# Tuning a minibinder against an HTH merR-type domain-containing protein

The target was an HTH merR-type domain-containing protein from Chloroflexota.

Target sequence: MSTDNQFHDEPCFVISVAARIVGVHAQTLRHYERVGLIWPSRTGGRQRLYSMADIDRLRRLKALTEDMGLNLAGAEVALKLINRIEELEGEVNQLVETVKVLQRQELTPGPEQRQGQGTASSFQRL

Starting minibinder: SLIEEIREMFKDMIENLKSIDNPEDLKEDIKNNEVHFKMIEEIFKEEGQLDEYIKALKEDPELKKLYKEYKKLMAKLEKKLKKLEAQ

Modelled complex:
């Protein structure tokens, strides 16, 4: 079922290629790994391989440190907050779509019957 | 420089090829390295530096040696795979 997605999700790169894609020196990536900001994939042996998801996280780290001037601890906190903001934005978008569906249902009301024909009909002979 | 970056990429790829040691994963490891090699070319193509990349591979003495070593290692691994599949 997900075999085609795994082919796209598994291009992995050696550290110097990943560094080129991100635009940093390879030693910067080694430092990020040492401080626990990234966890590149490894199947055993000594070579560290970086996925596209790792590269995307590295691009964000670069922007936070170089463009915004955060130190690495601040960049890690900012990454967690950015990820949380994206999750919340996704939830808001889903809720907005739900409200739009409900609003369409109110503008085009379905068939609704009077409740007075219910099982308590013996009262209304007034 | 660009040439030094390309040299480091090939050195890292060669180190990765030398680390391949599990016969059960050999076929996938070879495929991953072929895809990885092609991705390097695509990176420089997207950056408008493909001609500079190709020129470096043809003219830089160290890159010529690294490229030859890469091809030798890939051929060795492919022969090993064929022996394993023939069993």
């Amino acid at each position: 079922m997900s075999t085609d997605n795994q082919f796209h999700d598994e291009p992995c790169f050696v550290i110097s290629v990943a560094a080129r894609i991100v635009g940093v020196h390879a030693q910067t990536l080694r430092h990020y790994e040492r401080v626990g900001l990234i966890w590149p994939s490894r199947t055993g042996g000594r070579q560290r391989l970086y996925s596209m998801a790792d590269i995307d996280r590295l691009r964000r780290l670069k922007a936070l440190t170089e463009d915004m001037g955060l130190n690495l601890a601040g960049a890690e906190v900012a990454l967690k907050l950015i990820n949380r903001i994206e999750e919340l934005e996704g939830e808001v978008n889903q809720l907005v779509e739900t409200v739009k569906v409900l609003q369409r249902q109110e503008l085009t009301p379905g068939p609704e019957q009077r409740q007075g024909q219910g099982t308590a009909s013996s009262f209304q002979r007034l | 420089s660009l040439i030094e970056e390309i040299r480091e990429m090939f050195k890292d790829m060669i180190e990765n090829l030398k680390s391949i040691d599990n016969p059960e994963d050999l076929k996938e490891d070879i495929k991953n390295n072929e895809v990885h090699f092609k991705m390097i070319e695509e990176i420089f193509k997207e950056e408008g530096q493909l001609d500079e990349y190709i020129k470096a591979l043809k003219e830089d003495p160290e890159l010529k040696k690294l490229y030859k070593e890469y091809k030798k290692l890939m051929a060795k691994l492919e022969k090993k795979l064929k022996k394993l599949e023939a069993q």

All structures here were predicted, and every binding outcome was computed from them rather than measured.

## Around the target's N-terminus and strands

Trial 1 made the changes L17A+E28R+E42K, the first in binder helix 1 and the others in helix 2. None of the old residues had a steady contact with the target. Predicted affinity increased, and this variant became the reference, the design that later trials built on and were compared with until a better one replaced it. R28 only grazed target N5, while A17 and K42 made no lasting contact. The contacts did not explain the gain, and no single change could be credited.

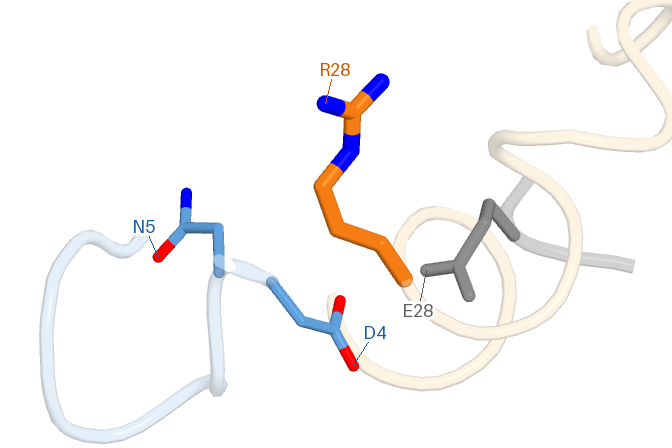
E28R beside target D4 and N5, with the old side chain in gray, the new one in orange and the target's residues in blue. The close-ups each come from a single predicted structure, whose polar contacts are dashed; the text goes by what most predictions agree on, which may be fewer bonds.

Trial 2 tested N16F in helix 1, where the asparagine rested against target V14. The change was expected to enhance affinity and was carried into the reference. F16 kept the V14 contact and also reached target strand residues T43 and L49. Elsewhere, binder S19 gained packing against target T43, as did binder N32 against target P11. The aromatic ring probably covered this largely nonpolar patch better than a small, polar amide could.

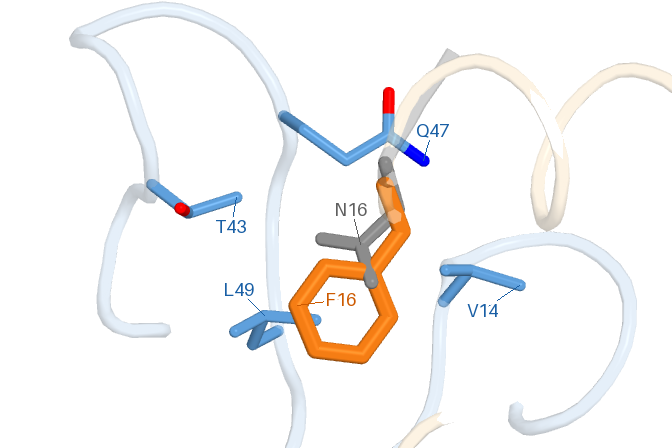
N16F with target V14, T43, Q47 and L49.

Trial 3 combined E8Q+S19T+K27R. In helix 1, E8 brushed target S16, and S19 both packed against and hydrogen-bonded to target T43; K27 in helix 2 had no stable partner. Predicted affinity was about the same, so the reference stood. Q8 still brushed S16, T19 retained the hydrogen bond and R27 remained uninvolved, consistent with conservative changes that preserved most of the local chemistry.

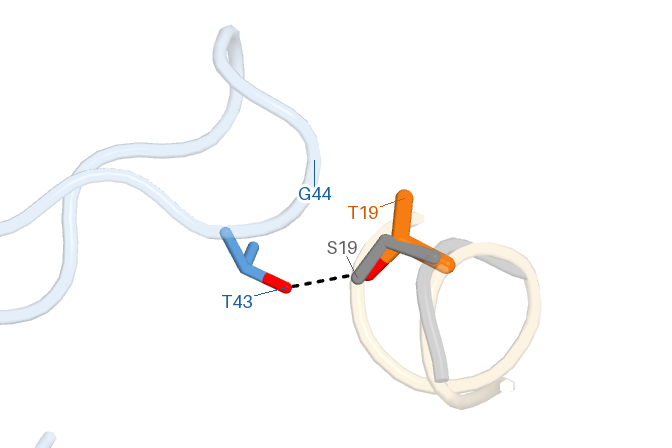
S19T with target T43 and G44.

## The target helix around R20 and the preceding loop

Trial 4 introduced K27L+V35W+I43W, all in helix 2. K27 made no consistent contact, V35 lay against target P11 and F13, and I43 lay against target R20 and I21. Predicted affinity decreased sharply, and the changes were dropped. Each tryptophan met the same partners as its predecessor, and L27 found none. The rings may have been too bulky for sites that suited smaller side chains, although the three effects could not be separated.

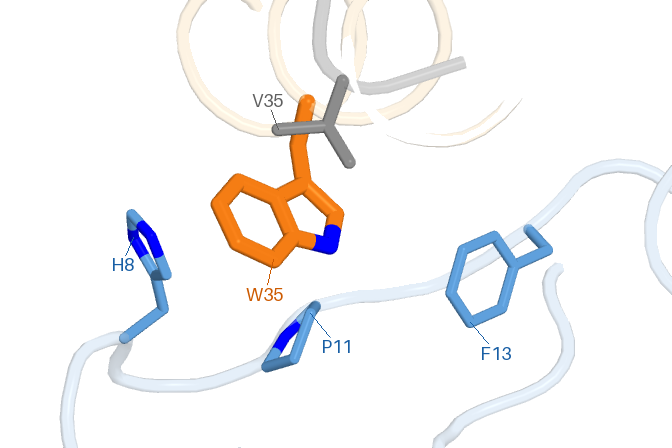
V35W with target H8, P11 and F13.

In trial 5, F44L replaced a helix 2 ring that packed against target R20. This left predicted affinity essentially unchanged and was not adopted. L44 made only marginal contact with R20, and binder V35 lost its packing against target P11. Neither contact appeared to be critical.

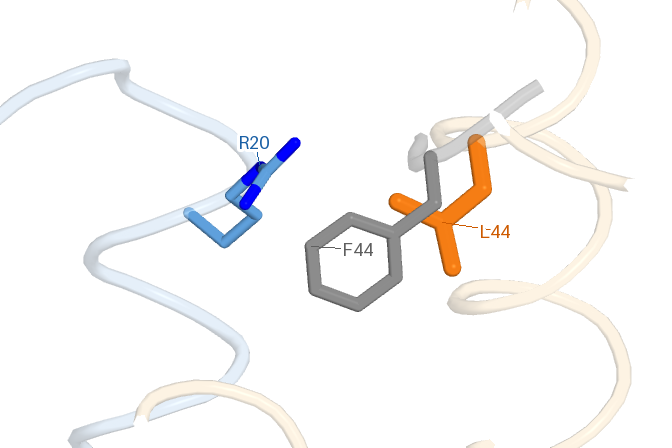
F44L with target R20.

## Helix 1, from target T43 to R20

Trial 6 made the change S19N, at the serine that packed against target T43 and hydrogen-bonded to it. Predicted affinity held steady, and the reference kept its serine. N19 scarcely reached T43, while binder F16 gained a backbone hydrogen bond with target Q47. Either the serine's bond contributed little or the new one compensated for it.

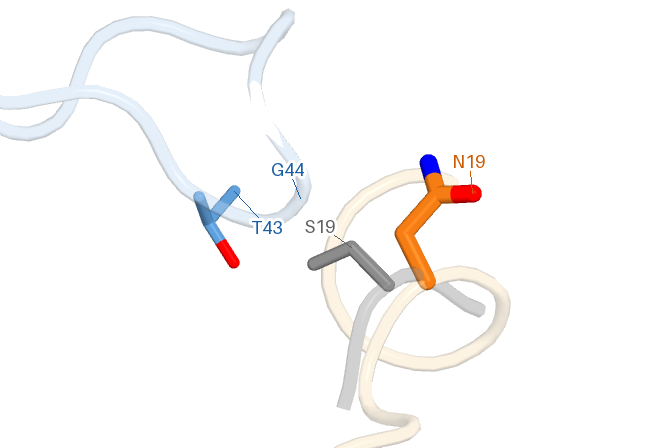
S19N with target T43 and G44.

Trial 7 tested E5N, where the glutamate lay against target R20 and formed a salt bridge with it. No appreciable shift in affinity was predicted, and E5 stayed. The asparagine hydrogen-bonded to R20, while packing was lost between binder S19 and target T43 and between binder N32 and target P11. A neutral polar partner seemed sufficient here, perhaps because binder E47 also offered the arginine a negative charge.

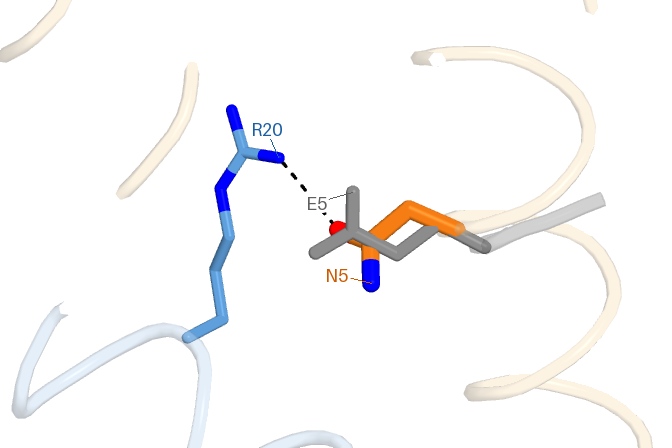
E5N with target R20.

In trial 8, M9T replaced a methionine that lay across target S16, V17 and R20. The change was expected to reduce affinity greatly and was discarded. T9 made only glancing contact with S16 and V17. Threonine branches close to the backbone and is a poorer helix former than methionine, so it may have disturbed how helix 1 sat on the target. This trial alone could not distinguish that effect from the loss of packing.

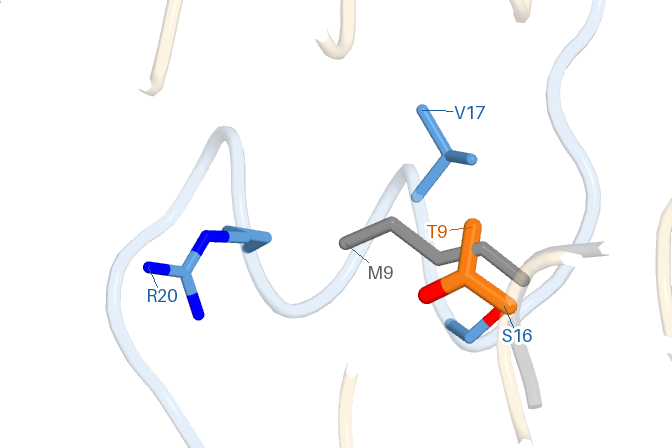
M9T with target S16, V17 and R20.

## Helix 2 and the target loop from D9 to V14

Trial 9 brought together R28E+N32H+M39L. In the reference, R28 grazed target H8, N32 packed against target P11 and C12 and hydrogen-bonded to the C12 backbone, and M39 contacted target F13 and I21. A large decrease in predicted affinity followed, so none of the changes was kept.

E28 now sat near the like charge of target D9, H32 only brushed target E10, and L39 retained F13 but not I21. Binder S19, V35 and I43 also lost packing contacts. Charge repulsion, the missing backbone bond and thinner packing could each have contributed.

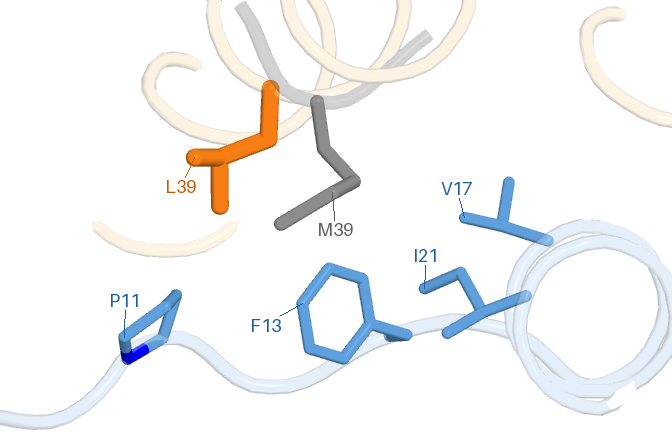
M39L with target P11, F13, V17 and I21.

Trial 10 tested H36N. The histidine packed against target F13, V14 and V17 and hydrogen-bonded to the V14 backbone. Predicted affinity increased, making this variant the new reference.

N36 gave up V17 but still contacted F13 and V14, and it hydrogen-bonded to the backbones of both target C12 and V14. An amide can donate and accept hydrogen bonds at once, which probably suited this stretch of loop. Nearby, binder R28 gained packing and a salt bridge with target E10, and binder N32 gained a hydrogen bond to the same residue. Binder S19 lost its packing against target T43, as did N32 and V35 against target P11. The benefit may therefore have come from the wider rearrangement as well as from the amide itself.

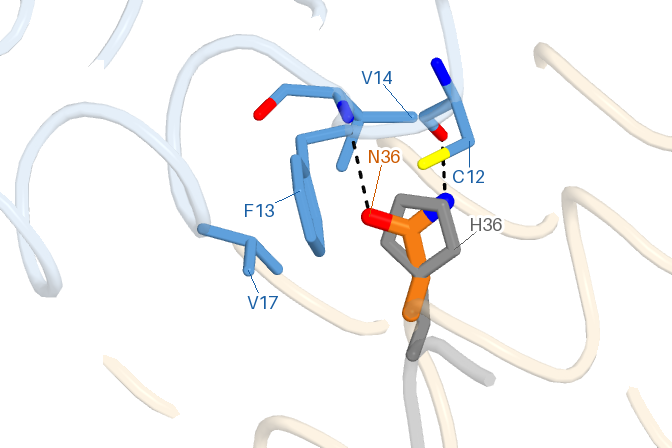
H36N with target C12, F13, V14 and V17.

Trial 11 made the changes R28E+N32D+E47Q in helix 2. R28 and N32 held target E10 through a salt bridge and a hydrogen bond, respectively, N32 also touched target C12, and E47 formed a salt bridge with target R20. The set was expected to reduce affinity severely and was rejected. The variant could not be placed reliably on the target, so its contacts were unknown. Plausibly, two new acids repelled E10 while the neutral Q47 offered less to R20.

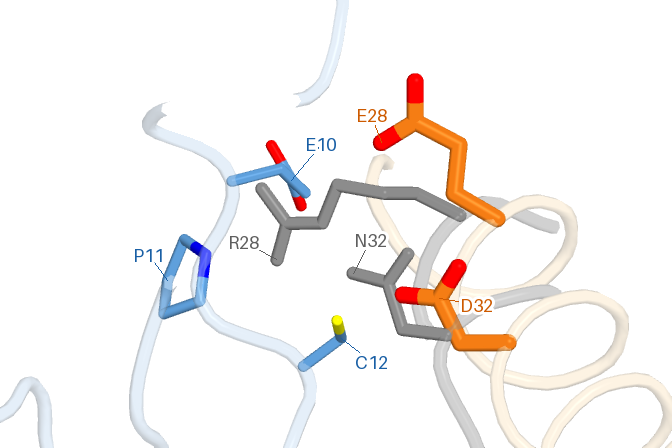
N32D and R28E, with the variant laid onto the earlier design's pose, beside target E10, P11 and C12.

## Around target Q47 and S16

In trial 12, E15Q neutralized a helix 1 glutamate that lightly touched target Q47. Predicted affinity remained much as before, and the reference was retained. Q15 packed more fully against Q47, but this extra contact apparently added little.

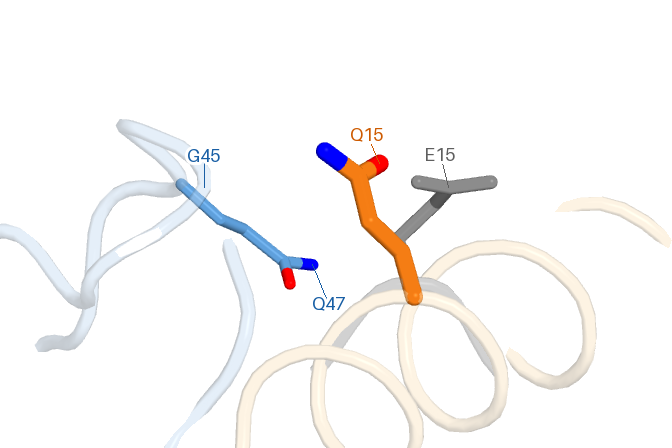
E15Q with target G45 and Q47.

Trial 13 combined D12F+M13I+I43W. In helix 1, D12 packed against target V14, hydrogen-bonded to both the side chain and backbone of target S16, and made a backbone hydrogen bond with target Q47. Binder M13 grazed V14, while I43 rested on target R20 and I21. Predicted affinity decreased, and the changes were left behind.

F12 packed against target V14, I15 and S16 and kept the Q47 bond, but its ring could not replace the hydrogen bonds to S16. I13 met target V17, and W43 kept the isoleucine's partners. Binder E47 and Q49 lost their polar links to R20, and V35 lost contact with target C12. The lost polar interactions may have outweighed the added nonpolar contact, though no one change could be blamed.

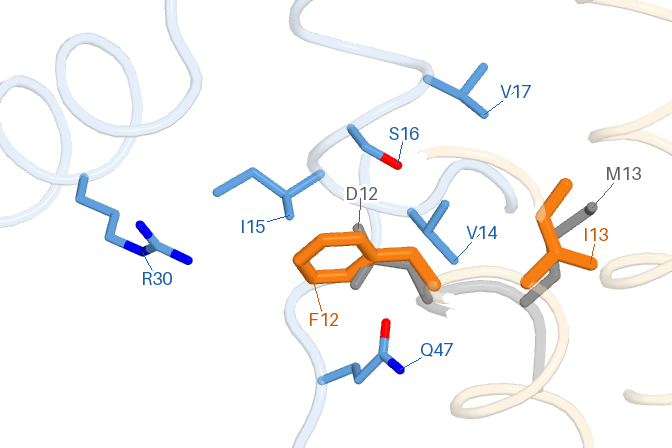
D12F and M13I with target V14, I15, S16, V17, R30 and Q47.

## Charged positions near target E10, R20 and F7

Trial 14 introduced E5H+E15R+N32K. E5 formed a salt bridge with target R20, E15 skimmed target Q47, and N32 packed against target E10 and C12, with a hydrogen bond to E10. The net effect on predicted affinity was negligible, so the reference stayed. H5 hydrogen-bonded to R20, and R15 packed against Q47. K32 lay along target E10, P11 and C12, forming a salt bridge with E10 and a hydrogen bond to the P11 backbone. These gains may have been offset, since binder R28 and V35 lost their packing against E10 and C12, respectively.

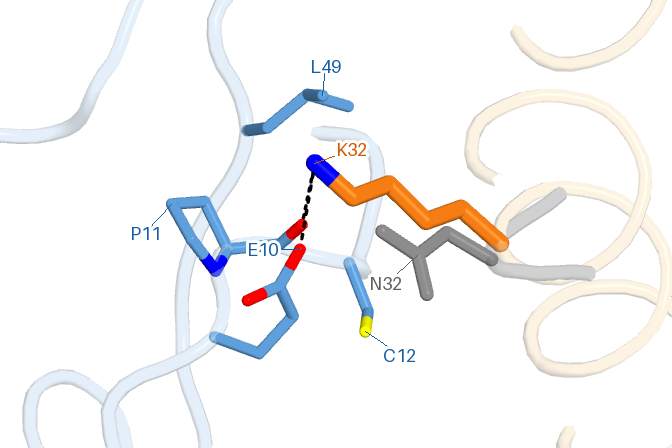
N32K with target E10, P11, C12 and L49.

Trial 15 tested Q49R in helix 3, where the glutamine hydrogen-bonded to target R20. The change was expected neither to enhance nor to reduce affinity, and was not taken forward. R49 placed a positive charge close to that of R20. Flexible side chains and the acidic binder residues around R20 may have softened the repulsion.

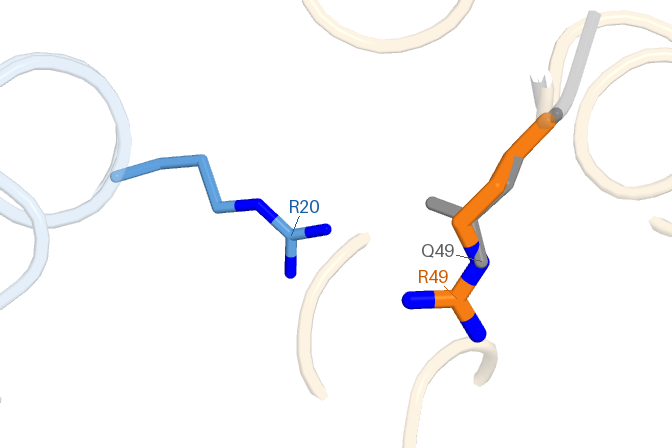
Q49R with target R20.

In trial 16, K31E reversed the charge of a helix 2 residue that just reached target F7. Predicted affinity stayed level, and K31 was retained. E31 had no persistent target contact, suggesting that this position lay at the margin of the interface.

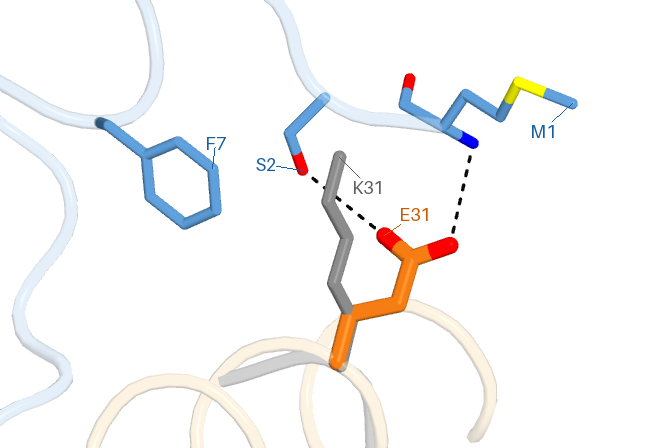
K31E with target M1, S2 and F7.

## Helix 1 against target V14 to R20

Trial 17 made the single change D12I. The aspartate touched target V14, hydrogen-bonded to the side chain and backbone of target S16, and had a backbone bond with target Q47. Predicted affinity decreased steeply, so D12 remained. I12 packed against V14 and S16 but made none of those hydrogen bonds, and binder R28 and N32 lost their polar links to target E10. As with phenylalanine in trial 13, nonpolar contact seemed a poor substitute for a carboxylate, which is well suited to accepting hydrogen bonds near the start of a helix, where S16 sat.

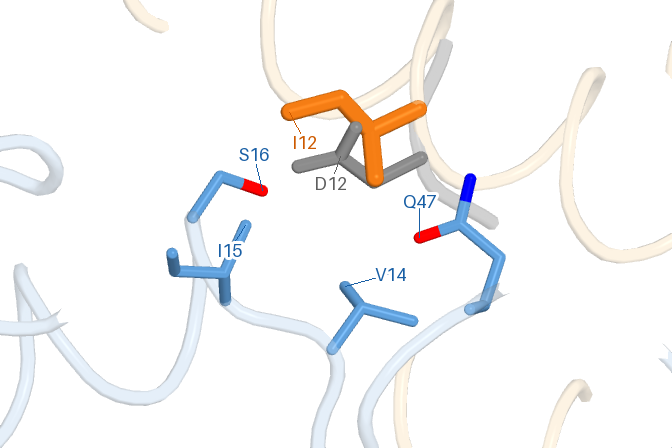
D12I with target V14, I15, S16 and Q47.

Trial 18 tested M9S, at the methionine spanning target S16, V17 and R20. Affinity was predicted to be about the same, and the reference kept M9. S9 only grazed S16 and V17, much as threonine had in trial 8, so the contacts did not explain their different outcomes. Losing the methionine's packing was evidently tolerable, which pointed instead to threonine's branched shape. However, the reference had acquired H36N between the two trials, and that could also have altered its tolerance.

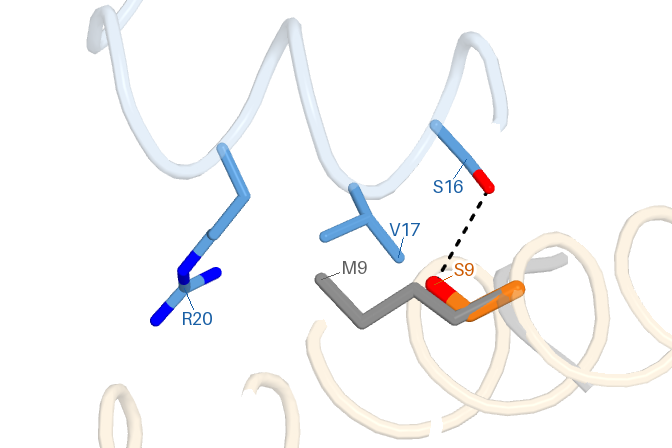
M9S with target S16, V17 and R20.

## The whole interface

The best design was the reference established in trial 10, carrying N16F+L17A+E28R+H36N+E42K. Its predicted affinity was far higher than that of the starting design, and its interface was modelled with confidence.

Final minibinder: SLIEEIREMFKDMIEFAKSIDNPEDLKRDIKNNEVNFKMIEKIFKEEGQLDEYIKALKEDPELKKLYKEYKKLMAKLEKKLKKLEAQ

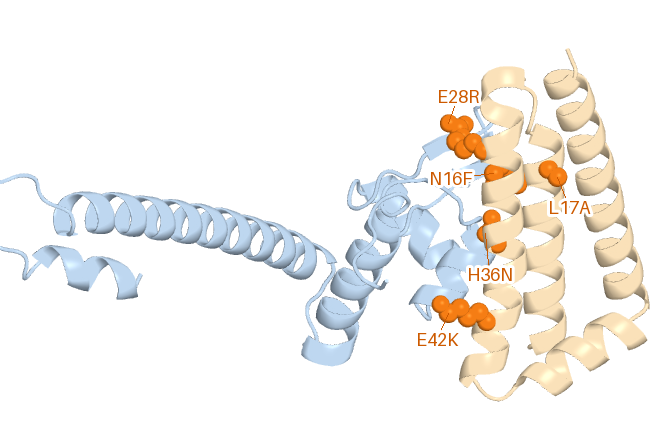
The final complex, with the target in pale blue, the binder in pale orange and the side chains that differ from the start as orange spheres.

The predictions favored a binder that combined hydrogen bonds to the target's backbone with well-fitted nonpolar packing. Single changes gave the clearest support to three binder positions: aspartate at 12 for target S16, phenylalanine at 16 for target V14, T43 and L49, and asparagine at 36 for the backbone of target C12 and V14. Combined changes suggested, less firmly, a positive residue at 28 and an amide or lysine at 32 facing target E10. They were also consistent with keeping moderately sized hydrophobic residues at 35, 39 and 43 along target F13, V17 and I21, and an acid at 47 beside target R20.

Binder positions 5, 8, 15, 19, 31, 44 and 49 tolerated the substitutions tried, without predicted benefit. The predictions argued against a hydrophobic residue at 12 and against threonine at 9, although serine was accepted at 9. On the evidence of combined changes alone, they also discouraged tryptophan at 35 or 43, and acids at 28 or 32 opposite the target's acidic loop.